Designing an antibody Fv against an antibiotic biosynthesis monooxygenase

The surface we are looking at consists of a helix, the loop that follows it and a neighbouring strand. It belongs to an antibiotic biosynthesis monooxygenase from Actinomycetes, and our starting antibody Fv covered it with loops from both chains.

Here is the target: MADNAEPLVLINLFSMPKEVVDRFIDGWENSTAAAKDAKGFRGTRLHRSLDPDAEFPVVNIARWDSVEEWQEAVGRYFSAPAKGDRGPVSAKPGLYTVVHVTPDPRESAVHG

And here is the starting Fv: VH: QITLKESGPTLVKPTQTLTLTCTFSGFSLSDGNVIVSWIRQPPGKALEWLASIGPTNVKLYNPSLKSRLTVTKDTSKNQVVLTMTNMDPVDTATYYCARIANGAFFYWGQGTLVTVSS VL: DIQMTQSPSSLSTSVGDRVTITCRASQDIKKYLAWYQQKPGKAPKLLIYDASTLQSGVASRFSGSGSGTDFTFTISSLQPEDVATYFCQQGATTNMTFGQGTKLEIK

Folding the sequences together gives this model.
Amino acid sequence: MADNAEPLVLINLFSMPKEVVDRFIDGWENSTAAAKDAKGFRGTRLHRSLDPDAEFPVVNIARWDSVEEWQEAVGRYFSAPAKGDRGPVSAKPGLYTVVHVTPDPRESAVHG
Amino acid sequence: QITLKESGPTLVKPTQTLTLTCTFSGFSLSDGNVIVSWIRQPPGKALEWLASIGPTNVKLYNPSLKSRLTVTKDTSKNQVVLTMTNMDPVDTATYYCARIANGAFFYWGQGTLVTVSS
Amino acid sequence: DIQMTQSPSSLSTSVGDRVTITCRASQDIKKYLAWYQQKPGKAPKLLIYDASTLQSGVASRFSGSGSGTDFTFTISSLQPEDVATYFCQQGATTNMTFGQGTKLEIK
């Protein structure tokens, strides 16, 4: 019930060629280092697909306190480069609110 | 190269709704890191930020004008549209669209002067 | 709302002179300040962002410094093509605000 605080969730779907995936993951911490200083940032988890042919081989899931703080961070830290071509990686971010939580049944079962 | 261009009417009567279109080239609105903004400049006065539209269709507005502004995008046309209701002669200004990066406006359209008069 | 106050409002000086323009923010904006050049009938052109970072393709005679609330823009040796209005902008908040500008002329 405490987890119904309704944090914003950013889900960012990355599409890229297979040969780029390892380099993208290896560079992730450096490319996002500035996000630690962004107001409202609540951490992030980067995920690799188990399907080698996935349309989105990498997915980032982050938490943010507000839409405003997230968009400020995009404009300040994550805006596209001036060149207009970002290379072979493309991103499709989405902001979501939590509308339902099913708790881990093993945590509930331990107490009950 | 990255370019932006404003289009729309140059003369609007008081109380009418202004609609301006910003058309881009050299980048895509489907890019997850693109934020486009509208900024105006009354003759001889400071620039004033009006609205921004960013990834995931997030829209932010100048609080003093929020009730009069709507910003939308059409990714397939590389366009952002600003609508401003109940125009008044004090809204006479050059209207710009611009692209933000690093907290600053790196790319600007040439601007379009909108005059509000009877 | 963060107010940006520029000084001076206008300046007339000679080719080759050093030009200094200041910008003060009503609140701490850290380093999130930009400087623009605007010529009559033209869109603004970004010169400097993050207080001191020179935009690509901008001449090295332009520089900026400062943090917090007090910022300075400098042209080390004024050239004829630098006649323009210069203004600052804070990027620390969503409601980004601009200075009223400094009109620079050559006497």

Binder residues carry HC or LC, for heavy or light chain, and unmarked residues are the target's. Numbering runs sequentially along each chain. Nothing here was measured: every structure was predicted, and every effect on binding was a computational judgment of that interface. Each trial altered the best design so far, which we will call the reference.

Trial 1. We began with HC Asn33Trp in CDR-H1 and HC Ile53Thr in CDR-H2. The asparagine had rested against Phe78 and Ser79, hydrogen bonding to the Phe78 backbone, while the isoleucine had grazed Gln71. Think of this pair as a predicted downgrade to binding; the starting design stayed. No reliable pose emerged, so contacts could not tell us why.

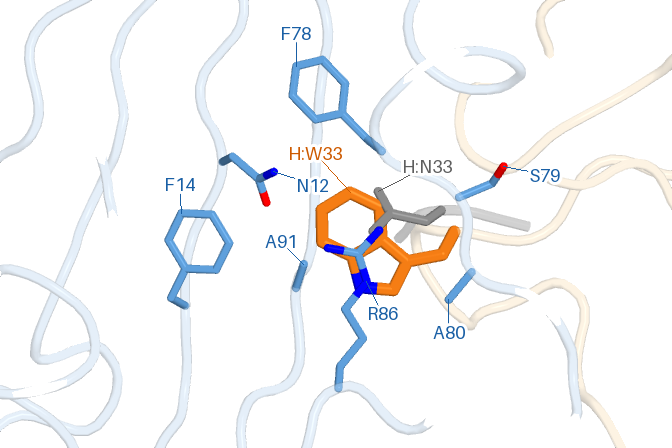
HC Asn33Trp near Phe78 and Ser79, with the old side chain gray, the new one orange and target residues blue. These views use one predicted model apiece and draw its polar contacts as dashes; the description keeps to bonds found in a majority of the models.

Trial 2. HC Asn33Tyr replaced that same asparagine, and HC Asn102Lys replaced a CDR-H3 residue whose backbone bonded to that of Gly75. Relative to the reference, these changes were predicted to benefit binding, and both were kept. The tyrosine hydrogen bonded to Asn12 and lay against Val74, Phe78, Arg86 and Ala91, while the lysine retained the Gly75 bond and reached Pro81. A hydroxyl-tipped ring plausibly suited this partly greasy, partly polar site, though either change could have contributed.

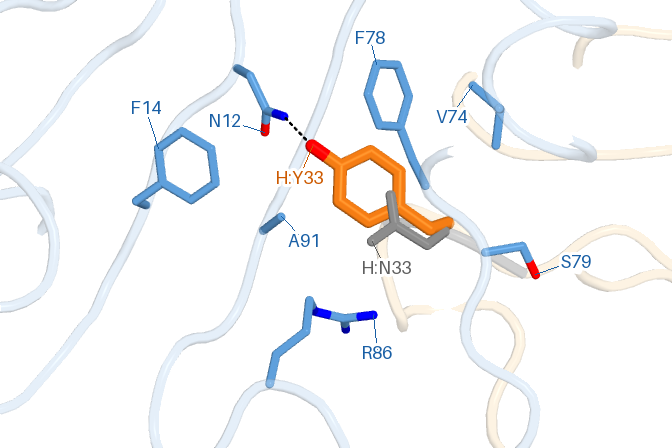
HC Asn33Tyr among Asn12, Val74, Phe78, Arg86 and Ala91.

Trial 3. Next came HC Pro55Leu in CDR-H2 and HC Lys102Ser. The proline had touched Trp70 and Pro93, and the lysine Gly75 and Pro81. Modelled with the target, the variant seemed a weaker binder and was dropped. The leucine kept only Pro93, and the serine traded Pro81 for a backbone bond to Arg76. Lost packing against two rings may have outweighed that bond.

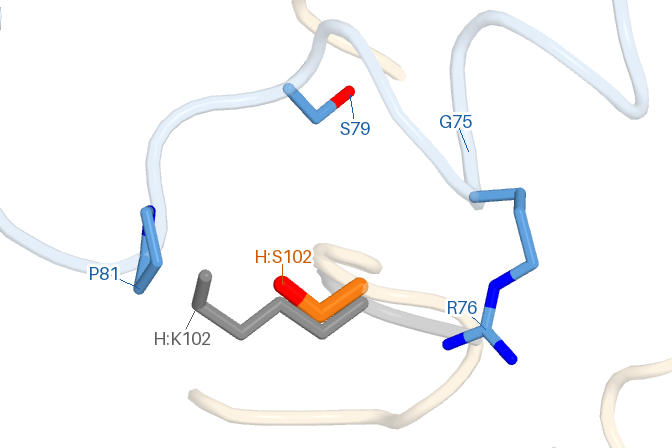
HC Lys102Ser beside Gly75, Arg76 and Pro81.

Trial 4. HC Ile35Glu altered a CDR-H1 contact with Gln71 and Val74, and HC Arg99Val a CDR-H3 hydrogen bond to the Ala80 backbone. Think of them as a computed step down in binding, so neither stayed. The glutamate bonded to Gln71, Gly75 and Ser79 but left Val74, while the valine met Pro81. Perhaps those bonds could not repay the cost of burying a charge.

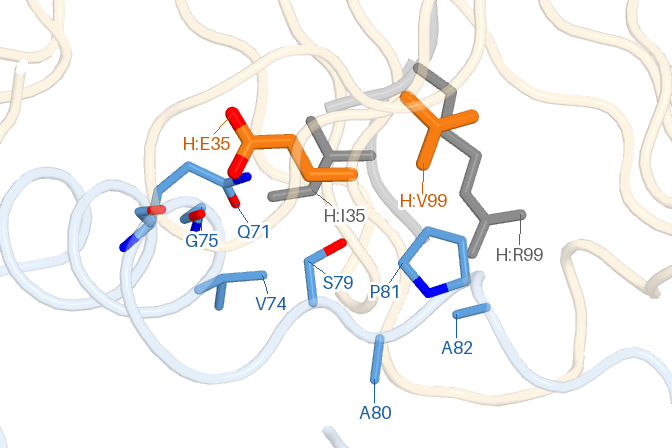
HC Ile35Glu and HC Arg99Val with Gln71, Val74, Ala80 and Pro81.

Trial 5. This trial combined HC Thr56Ser in CDR-H2, LC Tyr32Phe in CDR-L1 and LC Thr93Val in CDR-L3. HC Thr56 had lain on Pro93 and Gly94, the tyrosine had touched Arg76 and bonded to Tyr77, and LC Thr93 had brushed Glu72 and Arg76. The set was predicted to help binding and became the reference. The serine contacted Gly94 and Leu95, bonding to the latter's backbone, the phenylalanine kept only Arg76, and the valine stayed peripheral. The new bond may have helped, but no change was tested alone.

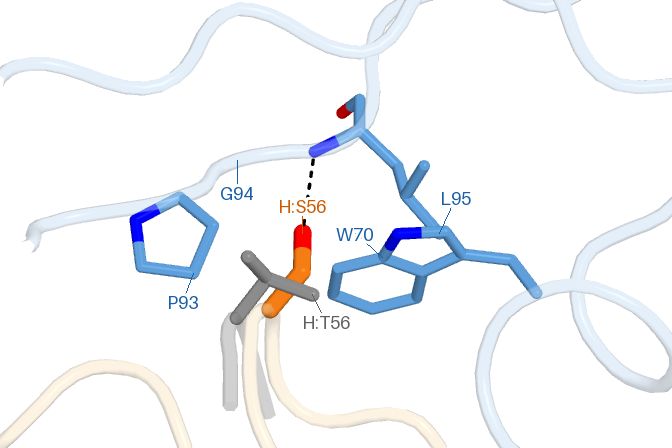
HC Thr56Ser beside Pro93, Gly94 and Leu95.

Trial 6. HC Ser56Val removed the hydroxyl bonded to Leu95, and LC Phe32Tyr restored the original ring against Arg76. In the model, this variant bound about as well as the reference, which stood. The valine packed against Trp70, Gly94 and Leu95, and the tyrosine regained Tyr77. Either these contacts offset the lost bond, or that bond mattered little.

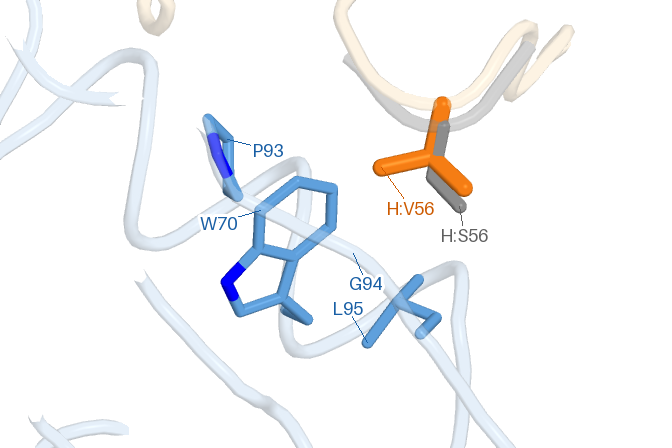
HC Ser56Val with Trp70, Gly94 and Leu95.

Trial 7. HC Pro55Tyr and LC Phe32Ile replaced residues resting on Trp70 and Arg76, respectively. Think of this as a large predicted downgrade, and it was discarded. The isoleucine still met Arg76, but the tyrosine touched Pro93 instead of Trp70, and HC Ser56 lost its Leu95 bond. The bulky ring may have unseated CDR-H2.

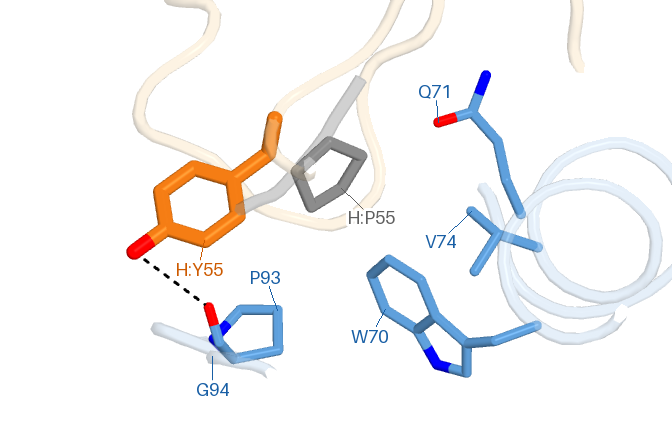
HC Pro55Tyr near Trp70, Val74 and Pro93.

Trial 8. HC Leu60Ser shortened a CDR-H2 side chain lying on Glu68 and Gln71, while LC Ala92Ser changed a CDR-L3 residue that skimmed Glu72 and Arg76. The pair was computed to favor binding and was carried forward. LC Ser92 hydrogen bonded to Glu72, and although HC Ser60 hardly reached Gln71, the HC Val58 backbone gained a bond to it. HC Tyr33 also exchanged Ala91 for Trp70. Together, the serines may have let the Fv settle better against the helix.

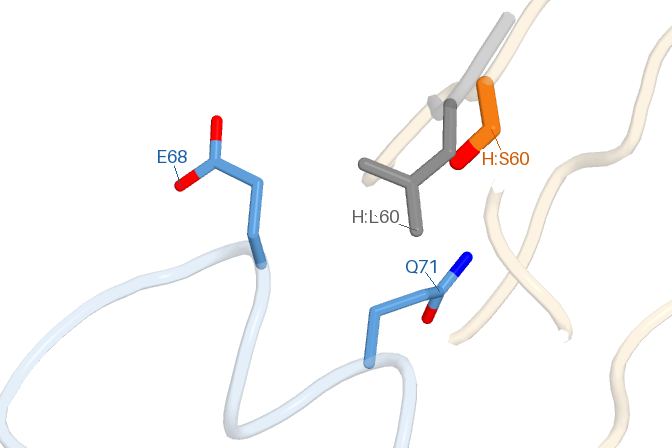
HC Leu60Ser beside Glu68 and Gln71.

Trial 9. Then came HC Gly54Leu, at a CDR-H2 position just within reach of Gln71, and HC Lys102Glu, at the contact with Gly75 and Pro81. The modelled variant appeared a much weaker binder and was rejected. The leucine pressed on Gln71, the glutamate lost the Gly75 bond and Pro81 packing, and HC Ser56 lost Trp70 and its Leu95 bond. Crowding in one loop or charge reversal in the other could have been responsible.

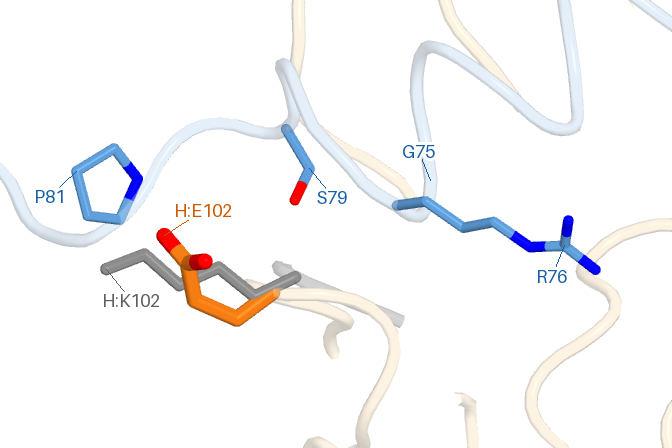
HC Lys102Glu near Gly75, Ser79 and Pro81.

Trial 10. HC Ala101Tyr and HC Lys102Gln changed CDR-H3 neighbours that both touched Pro81. Think of the result as an expected loss of binding, leaving the reference in place. The tyrosine spread across Ser79, Ala80 and Pro81, but the glutamine held only the Gly75 bond, and HC Tyr107 lost its bond to the Pro81 backbone. The broader contact apparently did not compensate.

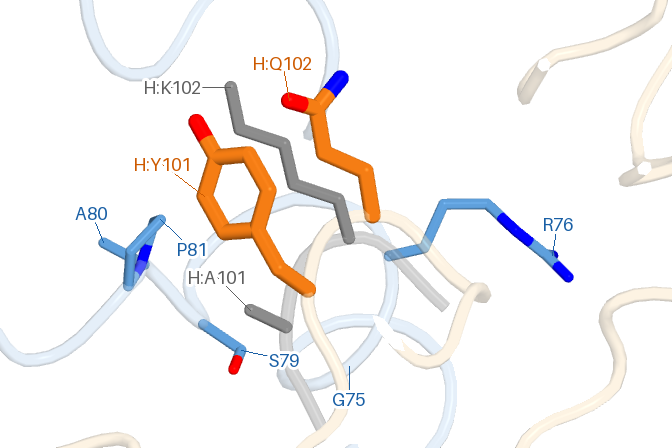
HC Ala101Tyr and HC Lys102Gln with Gly75, Ser79, Ala80 and Pro81.

Trial 11. Back in CDR-H2, we had HC Val58Thr and HC Ser60Tyr. The valine had nestled against Val67, Trp70 and Gln71, and the serine had scarcely met Gln71. Against the reference, the pair was predicted to harm binding and was set aside. The threonine bonded to Gln71 and the tyrosine leaned on it, but the valine's packing was gone, suggesting that this patch preferred a nonpolar partner.

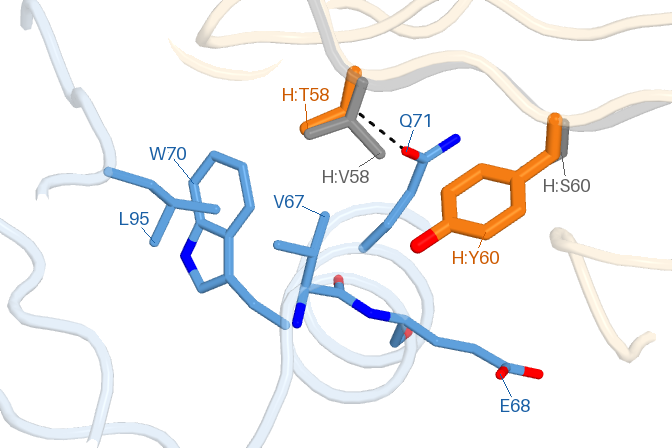
HC Val58Thr and HC Ser60Tyr near Val67, Trp70 and Gln71.

Trial 12. HC Pro55Val changed a residue now touching Trp70 and Val74, and LC Phe32His changed the ring on Arg76. Modelled in the complex, the variant seemed no different as a binder and was not adopted. The valine touched Trp70 and Pro93, and the histidine added a bond to Arg76, while HC Tyr33 lost its Asn12 bond. Gains and losses may have cancelled.

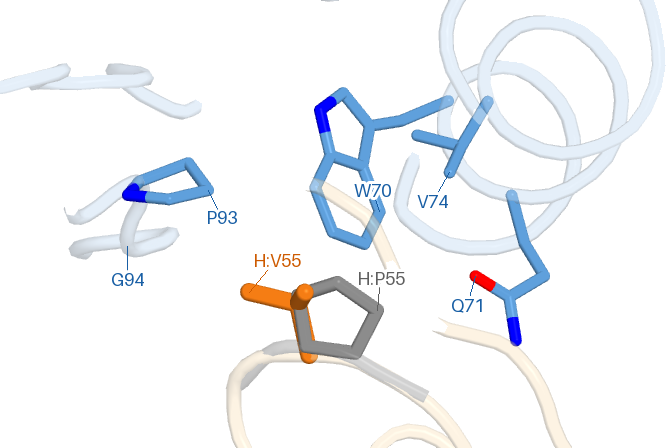
HC Pro55Val with Trp70, Val74 and Pro93.

Trial 13. Here HC Tyr33Trp, HC Val58Tyr and HC Phe106Leu came together. The tyrosine had bonded to Asn12 amid Trp70, Val74, Phe78 and Pro93, the valine had met Val67, Trp70 and Gln71, and the CDR-H3 phenylalanine had touched Pro81. Think of the trio as a modelled setback for binding; none was kept. The tryptophan lost Asn12, and both enlarged residues lost Trp70, while the leucine retained Pro81. Bigger side chains seemingly fitted less well.

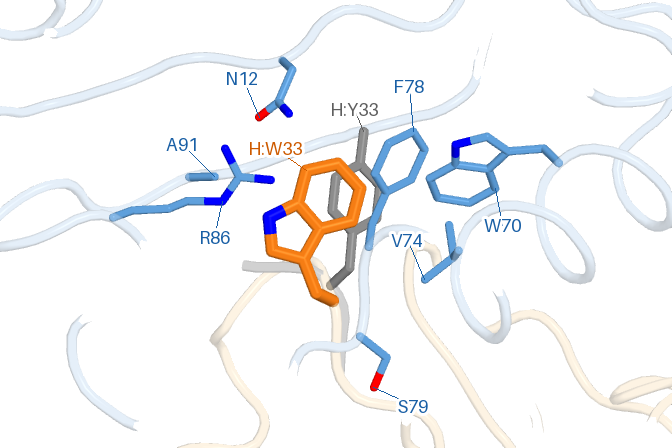
HC Tyr33Trp among Asn12, Trp70, Val74 and Phe78.

Trial 14. HC Ile100His and HC Ala101Lys followed in CDR-H3. The isoleucine had covered Gly75 and bonded through its backbone to Ser79, and the alanine had touched Pro81. The changes were predicted to be strongly detrimental to binding and were dropped. The histidine kept Gly75 without the Ser79 bond, the new lysine met Ser79 instead of Pro81, and HC Lys102 also lost Pro81. The fit between the two loops was probably disturbed.

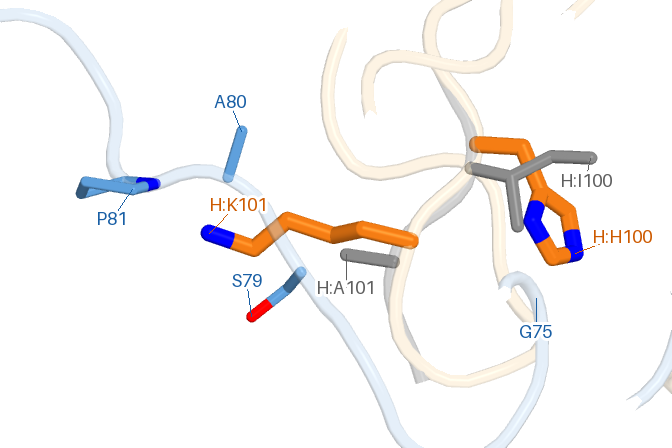
HC Ile100His and HC Ala101Lys beside Gly75, Ser79 and Pro81.

Trial 15. HC Gly32Phe in CDR-H1 and LC Gly91Trp in CDR-L3 replaced glycines whose backbones bonded to Ala91 and Arg76, respectively. The modelled variant looked a weaker binder, so the glycines stayed. The phenylalanine exchanged its bond for packing on Arg86. The tryptophan kept its bond and covered Glu72, Gly75 and Arg76, but LC Ser92 lost Glu72. Added bulk may have displaced useful hydrogen bonds.

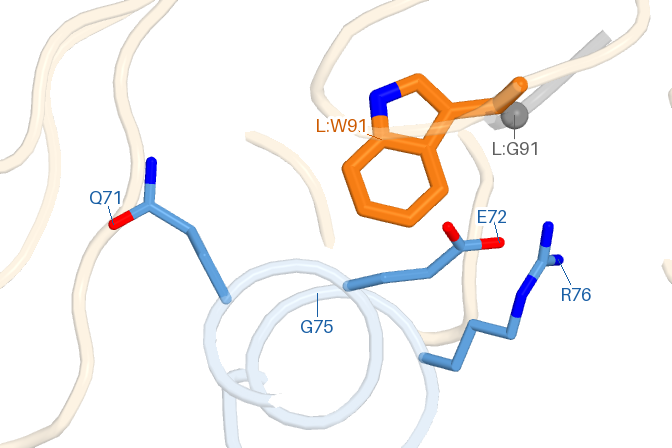
LC Gly91Trp with Glu72, Gly75 and Arg76.

Trial 16. LC Phe32Gln and LC Ser92Arg replaced the ring on Arg76 and the hydroxyl bonded to Glu72. Think of these as a predicted downgrade, not carried forward. The glutamine still touched Arg76, but the new arginine lacked the Glu72 bond and sat near Arg76, where like charges probably repelled.

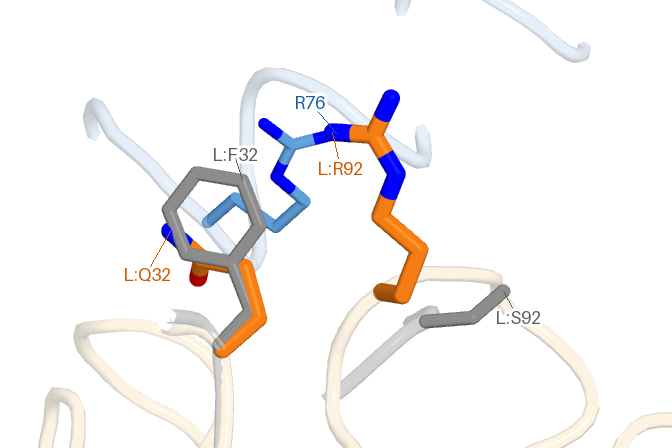
LC Ser92Arg and LC Phe32Gln beside Arg76, with the old binder laid onto the new pose.

Trial 17. HC Tyr107Phe changed a CDR-H3 residue that lay on Pro81 and bonded to its backbone, and LC Phe32Trp enlarged the ring against Arg76. The pair was computed to be about neutral for binding, and the reference remained. Both new rings kept their packing partners, so the hydroxyl was perhaps dispensable.

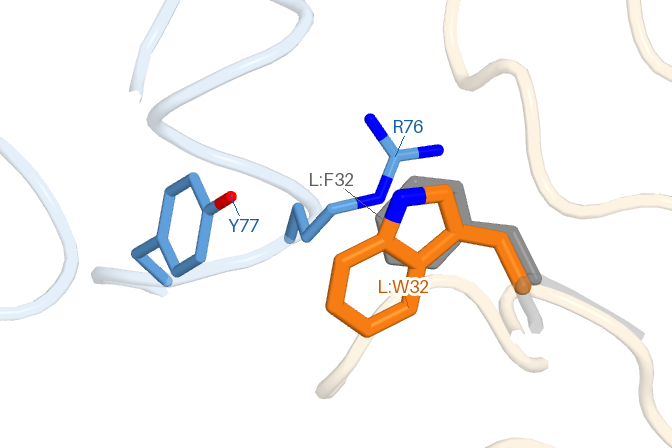
LC Phe32Trp near Arg76 and Tyr77.

Trial 18. HC Asp31Ser and HC Ile35Trp both fell in CDR-H1. The aspartate had formed salt bridges with Lys83 and Arg86 and bonded to the Ala91 backbone, while the isoleucine had touched Gln71 and Val74. In the model, this variant appeared a far weaker binder and was discarded. The serine merely grazed Ala91, and although the tryptophan kept both partners, CDR-H2 lost contacts along the helix. Missing charge pairs, crowding or both could explain it.

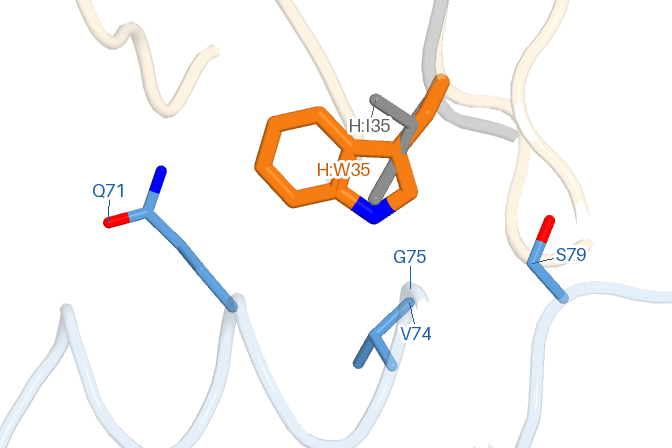
HC Ile35Trp beside Gln71, Val74 and Gly75.

That left the design from trial 8 as the best, predicted to bind far better than the start and with a confidently modelled interface. It carried HC Asn33Tyr, HC Thr56Ser, HC Leu60Ser, HC Asn102Lys, LC Tyr32Phe, LC Ala92Ser and LC Thr93Val.

Here is its sequence: VH: QITLKESGPTLVKPTQTLTLTCTFSGFSLSDGYVIVSWIRQPPGKALEWLASIGPSNVKSYNPSLKSRLTVTKDTSKNQVVLTMTNMDPVDTATYYCARIAKGAFFYWGQGTLVTVSS VL: DIQMTQSPSSLSTSVGDRVTITCRASQDIKKFLAWYQQKPGKAPKLLIYDASTLQSGVASRFSGSGSGTDFTFTISSLQPEDVATYFCQQGSVTNMTFGQGTKLEIK

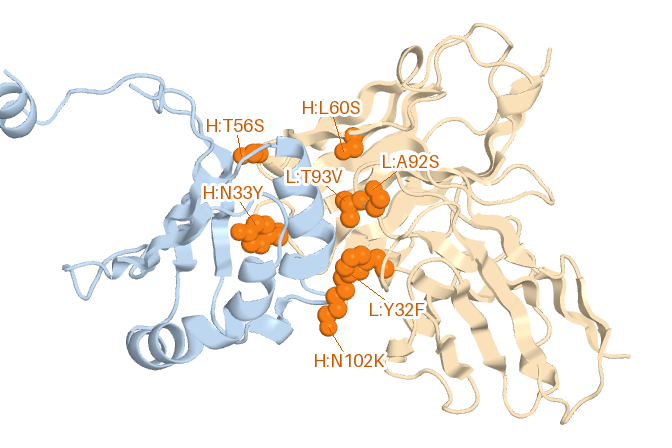
The whole final complex, with the target pale blue, the binder pale orange and side chains that differ from the start as orange spheres.

So what did this target want? Changes always came in groups, so each preference is an inference. In CDR-H1, the predictions favored an acid at HC 31 facing Lys83 and Arg86, tyrosine at HC 33 reaching Asn12, and isoleucine at HC 35 against Val74. Around Trp70 they favored compact nonpolar residues, proline or valine at HC 55 and valine at HC 58, with small side chains at HC 56 and HC 60. CDR-H3 fared best holding Gly75 and Ser79 through its backbone while HC Ala101 and HC Lys102 packed against Pro81. For the light chain, the predictions favored serine at LC 92 for Glu72 and any of several aromatic rings at LC 32 for Arg76.

They went against designs with tryptophan at HC 33 or HC 35, a charge at HC 35, arginine at LC 92, or bulk replacing the glycines at HC 32, HC 54 and LC 91. On this surface, a larger side chain often found new contacts while costing the ones already in place.